Mutating a minibinder against PRRC2C-like protein

The target is the PRRC2C-like protein of Labrus mixtus.

Target sequence: MLFGGFYYIYRNNQSEIVSCLVSEKTKRRVEKEALLKKDSEKKQAELDVWTPVLSSLKEVKSGLEKQKLEIKSQLETIKKEREKNKEKVKEMEKKISDSRRENATDRAEGYVREKESLLDALGKLEKRNEELDEQKLNTEGLLLKLERVINKMIETLKIKENEMMLIDLQLGQGESEDDIVHLHRE

Starting binder sequence: EKAERKRRFALFAGKFVLYLAAVDDDDDELDEEIDEFAEELEDLVRSGDERAVEDYYERLYERARRRRR

Folding the sequences together gives this model.
Amino acid sequence: MLFGGFYYIYRNNQSEIVSCLVSEKTKRRVEKEALLKKDSEKKQAELDVWTPVLSSLKEVKSGLEKQKLEIKSQLETIKKEREKNKEKVKEMEKKISDSRRENATDRAEGYVREKESLLDALGKLEKRNEELDEQKLNTEGLLLKLERVINKMIETLKIKENEMMLIDLQLGQGESEDDIVHLHRE
Amino acid sequence: EKAERKRRFALFAGKFVLYLAAVDDDDDELDEEIDEFAEELEDLVRSGDERAVEDYYERLYERARRRRR
Repeated sequence: MLFGGFYYIYRNNQSEIVSCLVSEKTKRRVEKEALLKKDSEKKQAELDVWTPVLSSLKEVKSGLEKQKLEIKSQLETIKKEREKNKEKVKEMEKKISDSRRENATDRAEGYVREKESLLDALGKLEKRNEELDEQKLNTEGLLLKLERVINKMIETLKIKENEMMLIDLQLGQGESEDDIVHLHRE
Repeated sequence: EKAERKRRFALFAGKFVLYLAAVDDDDDELDEEIDEFAEELEDLVRSGDERAVEDYYERLYERARRRRR
């Protein structure tokens, strides 16, 4: 009687202890999976912010690159116009000299006024060229800063994507374990 | 809404780029500004508060004034 009663109590207690341990393991895994899903949702919200911001920065960069090309085109136009006006100044100097040798004073004075007008136009072109050069340097400086920002954000985005992949792998492992526990309970 | 959220982020990015035009070419200071920008983006996500954007720009403006002295 005592021997049989001891075995009954012992086997009953072992069965109840095993049931408690399985229940606690399942509870801890469910809690871990809930935390991982919450963390995954938080990481996805961060990715949803970074992606459109990065896209916007790339659009600004493209606009600045277009502006740089437009400035280059304007500088080329000014360079050609300056060269053309310099040749005209040389022509006026020759005409002034020739007119003075011929004692054509009124004609020489007319060429002097044309030369002065061309020199004034060259001065304005030089000033515009300096303004465009400054704008080009500022645009190039901003492009370098922006490229560094974009590159650093791309690196951060990759890290966040890798973190998401790790969470997804952990969730897949938990689901496999959950399937095994479910089969044992049937 | 998604369209309003995209507009806010485009405005935020554009204002940050305008600020970058005023920042000196010191690479260490630029790296600090990039890190601050990333932190404020994530704070914006967590708060959902558009005033966090305005607070960030006010801090950038104060930094720009101190550095130009």

All structures and effects on binding described here are computed estimates, presumably reasonable, but not measurements.

The first mutant is Phe9→Lys, in the binder's first helix, where the phenylalanine rests on target Val49, Pro52 and Val53. It scores below the starting sequence, which remains the parent sequence. No reliable binding pose emerges, possibly because a charged amine is a poor partner for three nonpolar side chains.

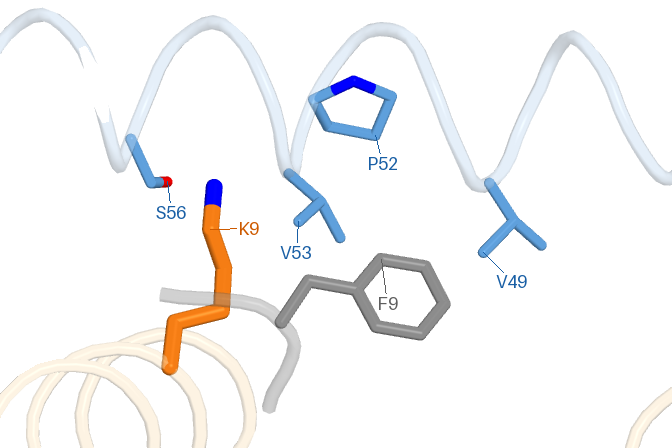
Phe9→Lys overlaid on the parent pose near target Val49, Pro52 and Val53, with the old side chain gray, the new one orange and target residues blue. Dashes in these pictures mark polar contacts in a single prediction; the text goes by what most predictions agree on, which may be fewer bonds.

Ala13→Gln enlarges a residue one turn along, which touches target Leu57. Predicted affinity is lower, and the binder's placement becomes uncertain. A long polar side chain may not fit where a methyl group meets a leucine.

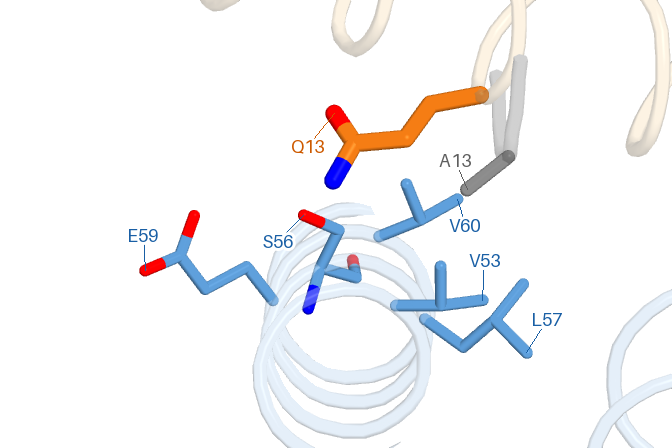
Ala13→Gln overlaid on the parent pose near target Val53, Ser56 and Leu57.

Ala38→Phe changes a second-helix residue that lies against target Trp50. The result is a predicted gain, and this mutant becomes the parent sequence. The ring keeps the Trp50 contact and also reaches target Lys152 and Met153, while binder Asp31 gains a salt bridge to Lys152. The phenylalanine probably covers greasy surface that alanine left exposed.

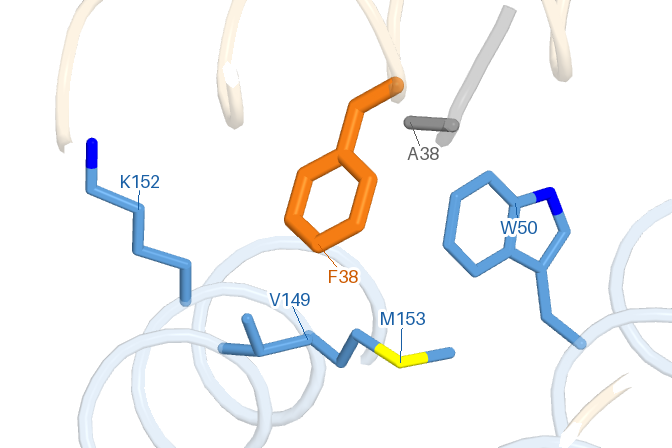
Ala38→Phe with target Trp50, Lys152 and Met153.

Asp35→Ser removes a second-helix carboxylate that pairs with target Lys152. The mutant scores below the parent sequence and has no dependable pose. The missing charge may matter, though serine is also a weak helix former.

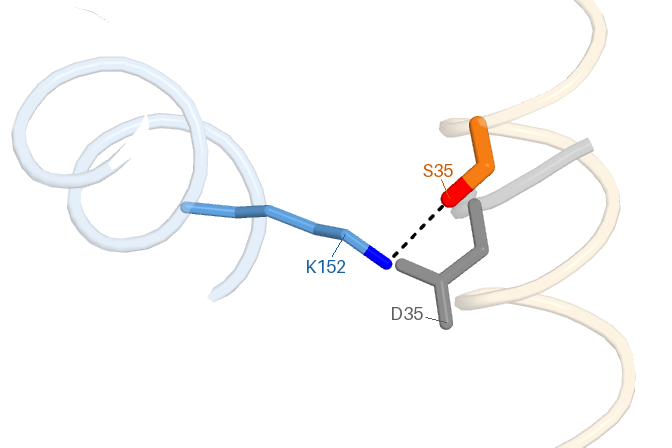
Asp35→Ser beside target Lys152.

Asp31→Ile replaces the residue one turn earlier, which forms salt bridges with target Arg148 and Lys152. The predicted loss is large, and the complex cannot be modelled with confidence. Isoleucine presumably leaves two positive charges without their shared partner.

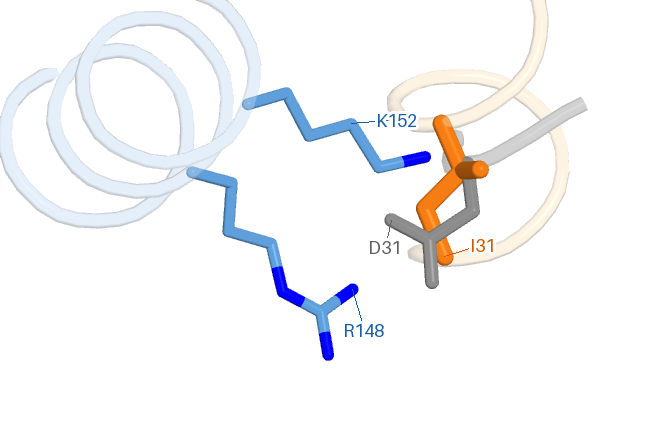
Asp31→Ile overlaid on the parent pose near target Arg148 and Lys152.

Ala21→Tyr alters the end of the first helix, where alanine touches target Leu142. Predicted affinity falls. The tyrosine keeps that contact and both touches and hydrogen bonds to target Asn138, but binder Asp31 loses its bridge to Lys152. The bulky ring may nudge the binder enough to cost more elsewhere than it adds locally.

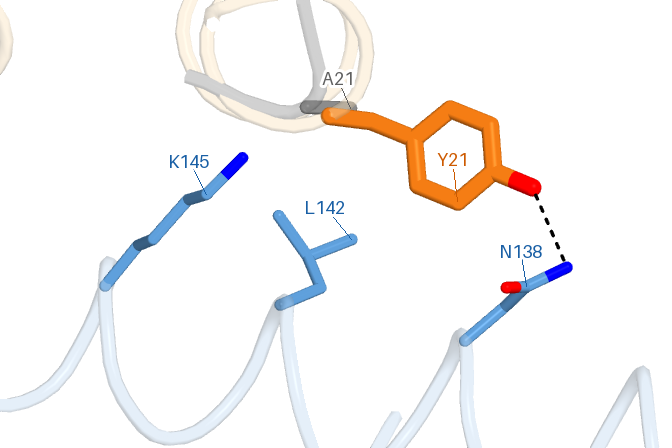
Ala21→Tyr with target Asn138 and Leu142.

The next mutant is Phe9→Tyr/Leu20→Ala/Phe38→Leu/Arg46→Asn. In the parent sequence, Phe9 covers target Val49, Pro52 and Val53, Leu20 makes a backbone hydrogen bond to target Lys145, Phe38 meets target Trp50, Lys152 and Met153, and Arg46 has no lasting contact. The combination scores below the parent and yields no trustworthy pose. Smaller side chains at 20 and 38 could weaken packing, but the four effects cannot be separated.

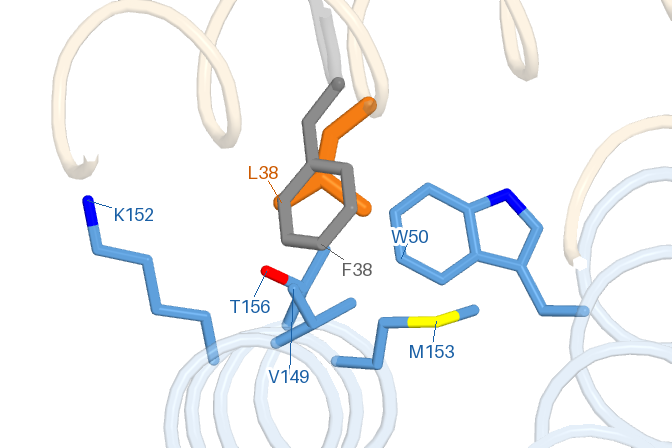
Phe38→Leu with target Trp50, Lys152 and Met153.

Phe9→Glu puts a negative charge in place of the ring on target Val49, Pro52 and Val53. This is a predicted loss, with the pose left unresolved. Since lysine also scored lower here, the patch appears to favor a ring over a charge of either sign.

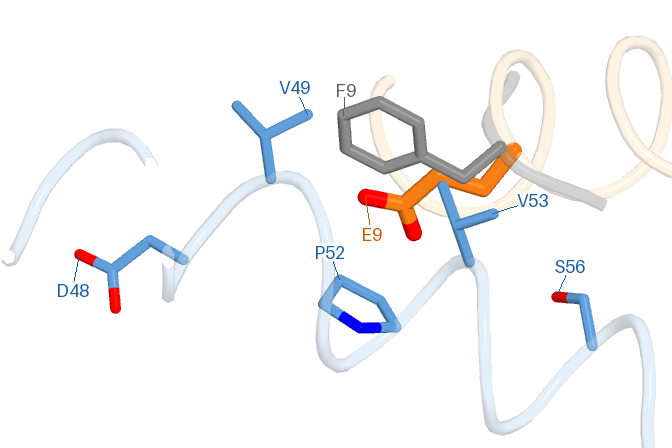
Phe9→Glu near target Val49, Pro52 and Val53.

Phe12→Glu changes a first-helix residue that only grazes target Val53. Predicted affinity is lower. The glutamate finds no steady partner and the binder shifts: its Ala10 now meets target Pro52 and Val53, and its Ala13 trades target Leu57 for Val53, while Phe9 loses Pro52 and Val53. Phe12 may help position the helix despite making little contact itself.

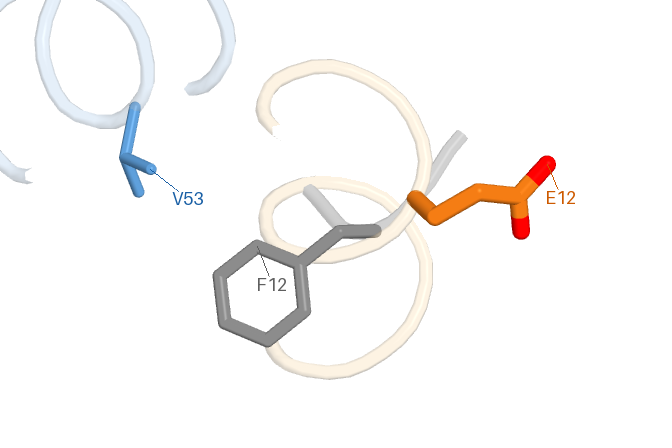
Phe12→Glu near target Val53.

Phe16→Arg replaces a first-helix ring that leans on target Val149. The mutant scores far below the parent sequence, and no clear binding mode is found. A likely reason is the cost of burying a charged guanidinium group against nonpolar surface.

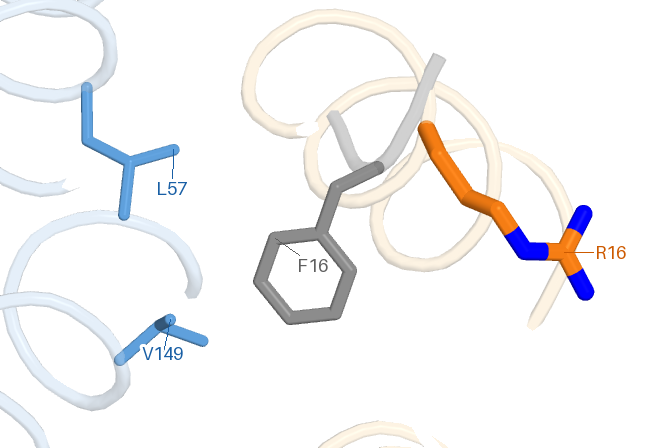
Phe16→Arg near target Leu57 and Val149.

Ile34→Val trims one carbon from a second-helix residue that touches target Arg148, Val149 and Lys152. A predicted loss follows. Valine retains only the Val149 contact, suggesting that isoleucine's extra length is needed to reach the hydrocarbon stems of the two basic residues.

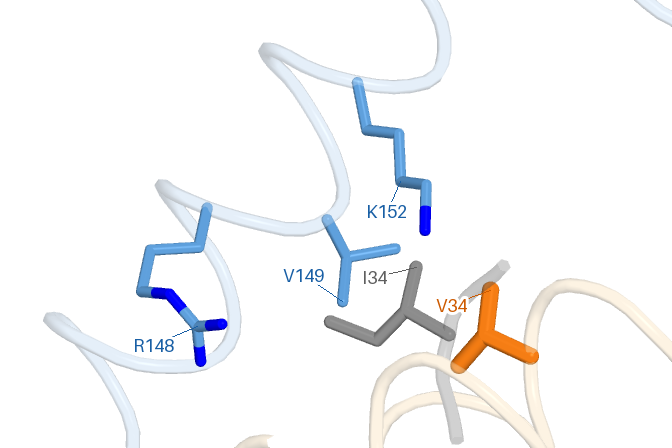
Ile34→Val with target Arg148, Val149 and Lys152.

Val45→Ala trims a residue farther along that helix, which sits against target Glu46 and Val49. Predicted affinity is much higher, and the mutation joins Phe38 in the parent sequence. Alanine touches the same two residues, so the contacts do not explain the gain. It may allow a closer fit, and it favors a helix more than valine does. Binder Asp35 also loses its bridge to target Lys152, so that pairing appears dispensable in this design.

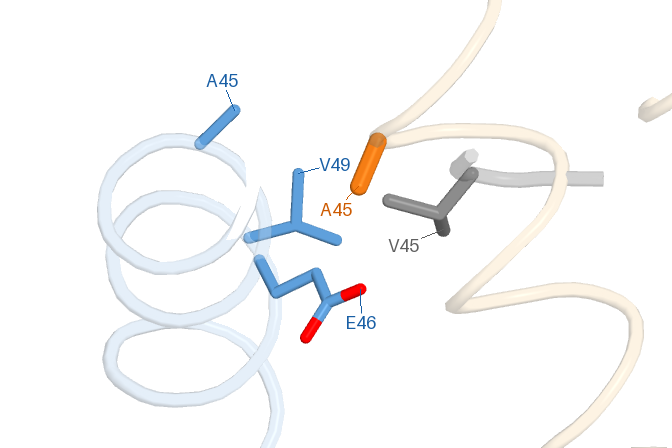
Val45→Ala with target Glu46 and Val49.

Leu20→Phe/Asp25→Ile/Asp31→Ser/Phe37→Met spans both helices and the connecting loop. The backbone of Leu20 and the carboxylate of Asp25 engage target Lys145, Asp31 pairs with target Arg148 and Lys152, and Phe37 rests on target Val53. The mutant scores far below the parent sequence and lacks a credible pose. Losing Asp31 is a plausible contributor, given the earlier isoleucine result, but the other mutations may share the blame.

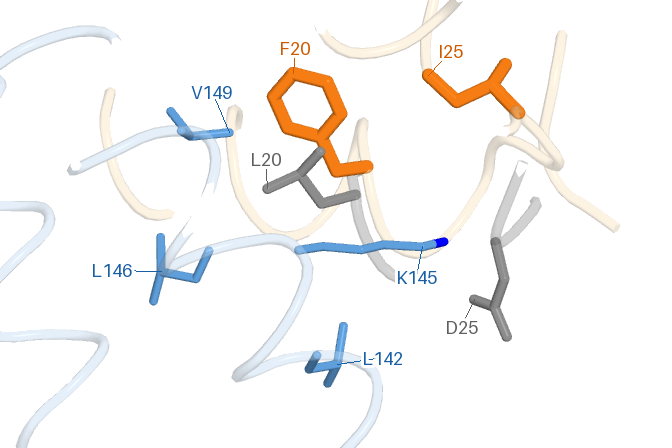
Leu20→Phe and Asp25→Ile near target Leu142, Lys145 and Val149.

Ala13→Gly deletes a methyl group that now contacts target Ser56 and Leu57. Predicted affinity is about unchanged, and the parent sequence is retained. Glycine just brushes target Val53, Ser56 and Leu57. Binder Lys6 gains contact with target Pro52, while Phe9 loses target Val53 and Glu42 loses its hydrogen bond to target Trp50. Taken with the glutamine result, this suggests that staying small matters more here than the methyl contact does.

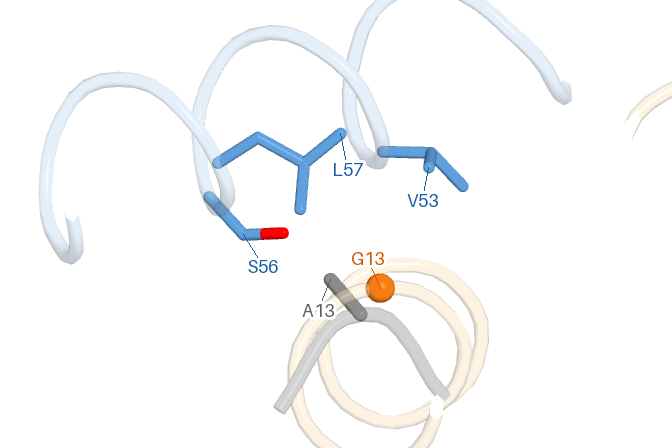
Ala13→Gly with target Val53, Ser56 and Leu57.

Leu30→Tyr/Phe37→Leu/Glu42→Leu/Ala45→Met remodels the second helix. On the target, Leu30 touches Lys145 and Arg148, Phe37 touches Val53, and Ala45 touches Glu46 and Val49. Binder Glu42 lies against the like-charged Glu46, packs and hydrogen bonds with Trp50, and pairs with Lys160. The outcome is a large predicted loss, with no settled pose. Crowding at 45 and removal of the salt bridge are both possible causes, though neither is isolated.

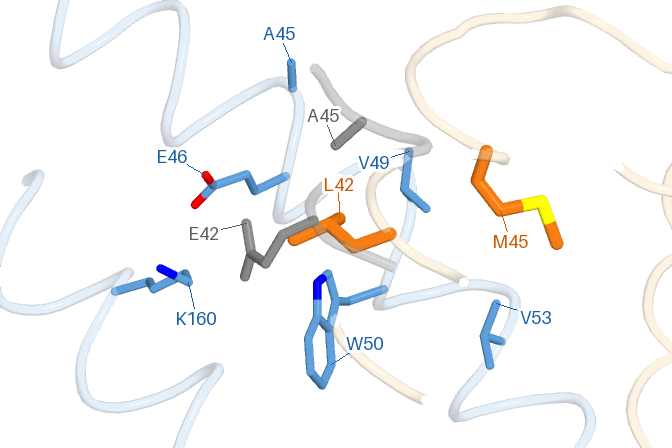
Glu42→Leu and Ala45→Met near target Glu46, Val49, Trp50 and Lys160.

Phe9→Tyr/Ala10→Glu/Ala13→Gly/Gly14→Arg alters two turns of the first helix. Phe9 lies on target Val49, Pro52 and Val53, Ala10 skims target Ser56, Ala13 touches target Ser56 and Leu57, and Gly14 has no stable contact. This mutant scores above the parent sequence and replaces it, carrying all four mutations forward.

Tyr9 now meets target Asp48, Val49 and Pro52. Glu10 lies against Pro52 and Ser56, with a backbone hydrogen bond to the serine, Gly13 makes only faint contact, and Arg14 reaches target Val60. Binder Lys6 and Leu41 pick up target Pro52 and Val49 respectively, while Glu42 loses its packing against Glu46 and its hydrogen bond to Trp50. Broader coverage of the target helix may explain the gain. Gly13 alone was neutral, and none of the other three can be credited individually.

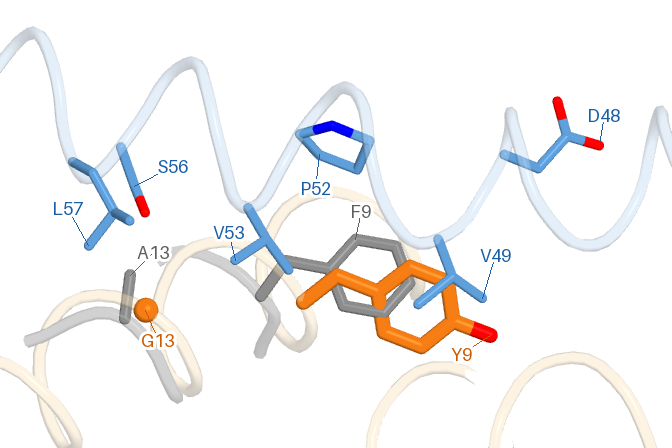
Phe9→Tyr and Ala13→Gly with target Asp48, Val49, Pro52, Ser56 and Leu57.

In Glu1→Gly/Asp25→Leu/Glu42→Asp/Asp43→Glu, the original Glu1 and Asp43 have no persistent target contacts. Asp25 pairs with target Lys145, and Glu42 touches target Trp50 and pairs with Lys160, close to Glu46. The mutant scores about level with the parent sequence, which is kept.

Positions 1 and 43 stay out of contact, and Leu25 hardly reaches Lys145. Asp42 keeps the Lys160 bridge, hydrogen bonds to Trp50 and touches Glu46. Binder Arg14 gains a hydrogen bond to target Ser56 and binder Ala45 meets target Ala45, but binder Leu44 leaves target Val49 and binder Arg46 approaches the like-charged target Lys42. These changes may cancel, or the Asp25 bridge may simply contribute little.

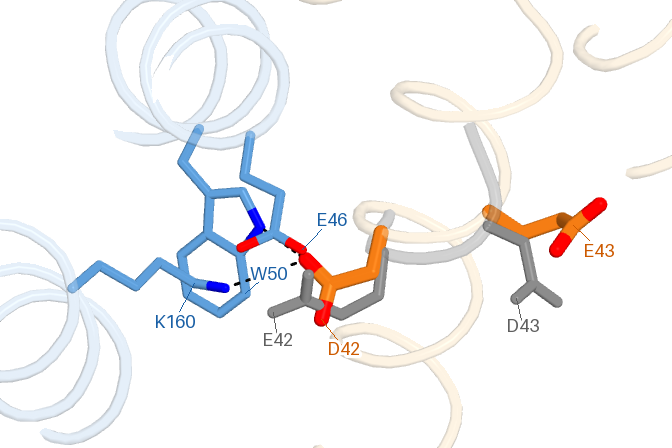
Glu42→Asp and Asp43→Glu near target Glu46, Trp50 and Lys160.

The best design therefore carries Phe9→Tyr/Ala10→Glu/Ala13→Gly/Gly14→Arg/Ala38→Phe/Val45→Ala. It scores far above the starting sequence and has a confidently predicted interface.

Final binder sequence: EKAERKRRYELFGRKFVLYLAAVDDDDDELDEEIDEFFEELEDLARSGDERAVEDYYERLYERARRRRR

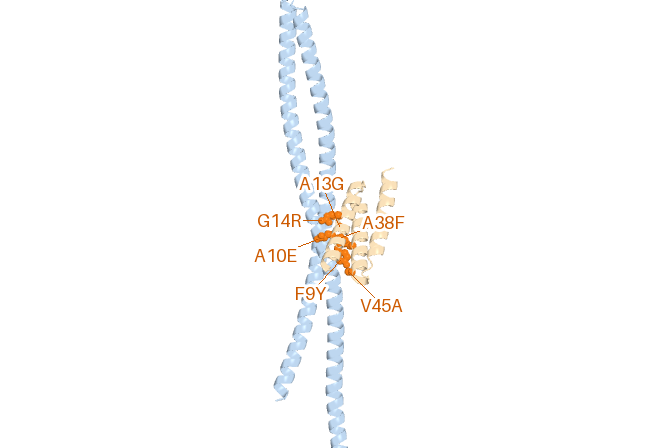
The final complex, with the target pale blue, the binder pale orange and side chains that differ from the start shown as orange spheres.

The predictions favor a binder that covers the target's nonpolar helical surface and offers acids to the basic residues beside it. On the first helix, that means an aromatic ring at binder position 9 against target Val49 and Pro52, phenylalanine at 16 against target Val149, and phenylalanine retained at 12. On the second, it means isoleucine at 34 and phenylalanine at 38, which together cover target Trp50, Arg148, Val149, Lys152 and Met153. Small residues are favored at 13, 21 and especially 45, where alanine gives the largest predicted gain.

Among the binder's acids, Asp31, facing target Arg148 and Lys152, has the strongest support. Asp35 scores above serine even though its salt bridge does not persist, either acid at 42 can reach target Lys160, and Asp25 appears replaceable. Glu10 and Arg14 extend the interface over target Ser56 and Val60, but are supported only as part of a group. The predictions argue against charges at 9, 12 or 16, added bulk at 13 or 21, a shorter side chain at 34, and loss of the carboxylate at 31.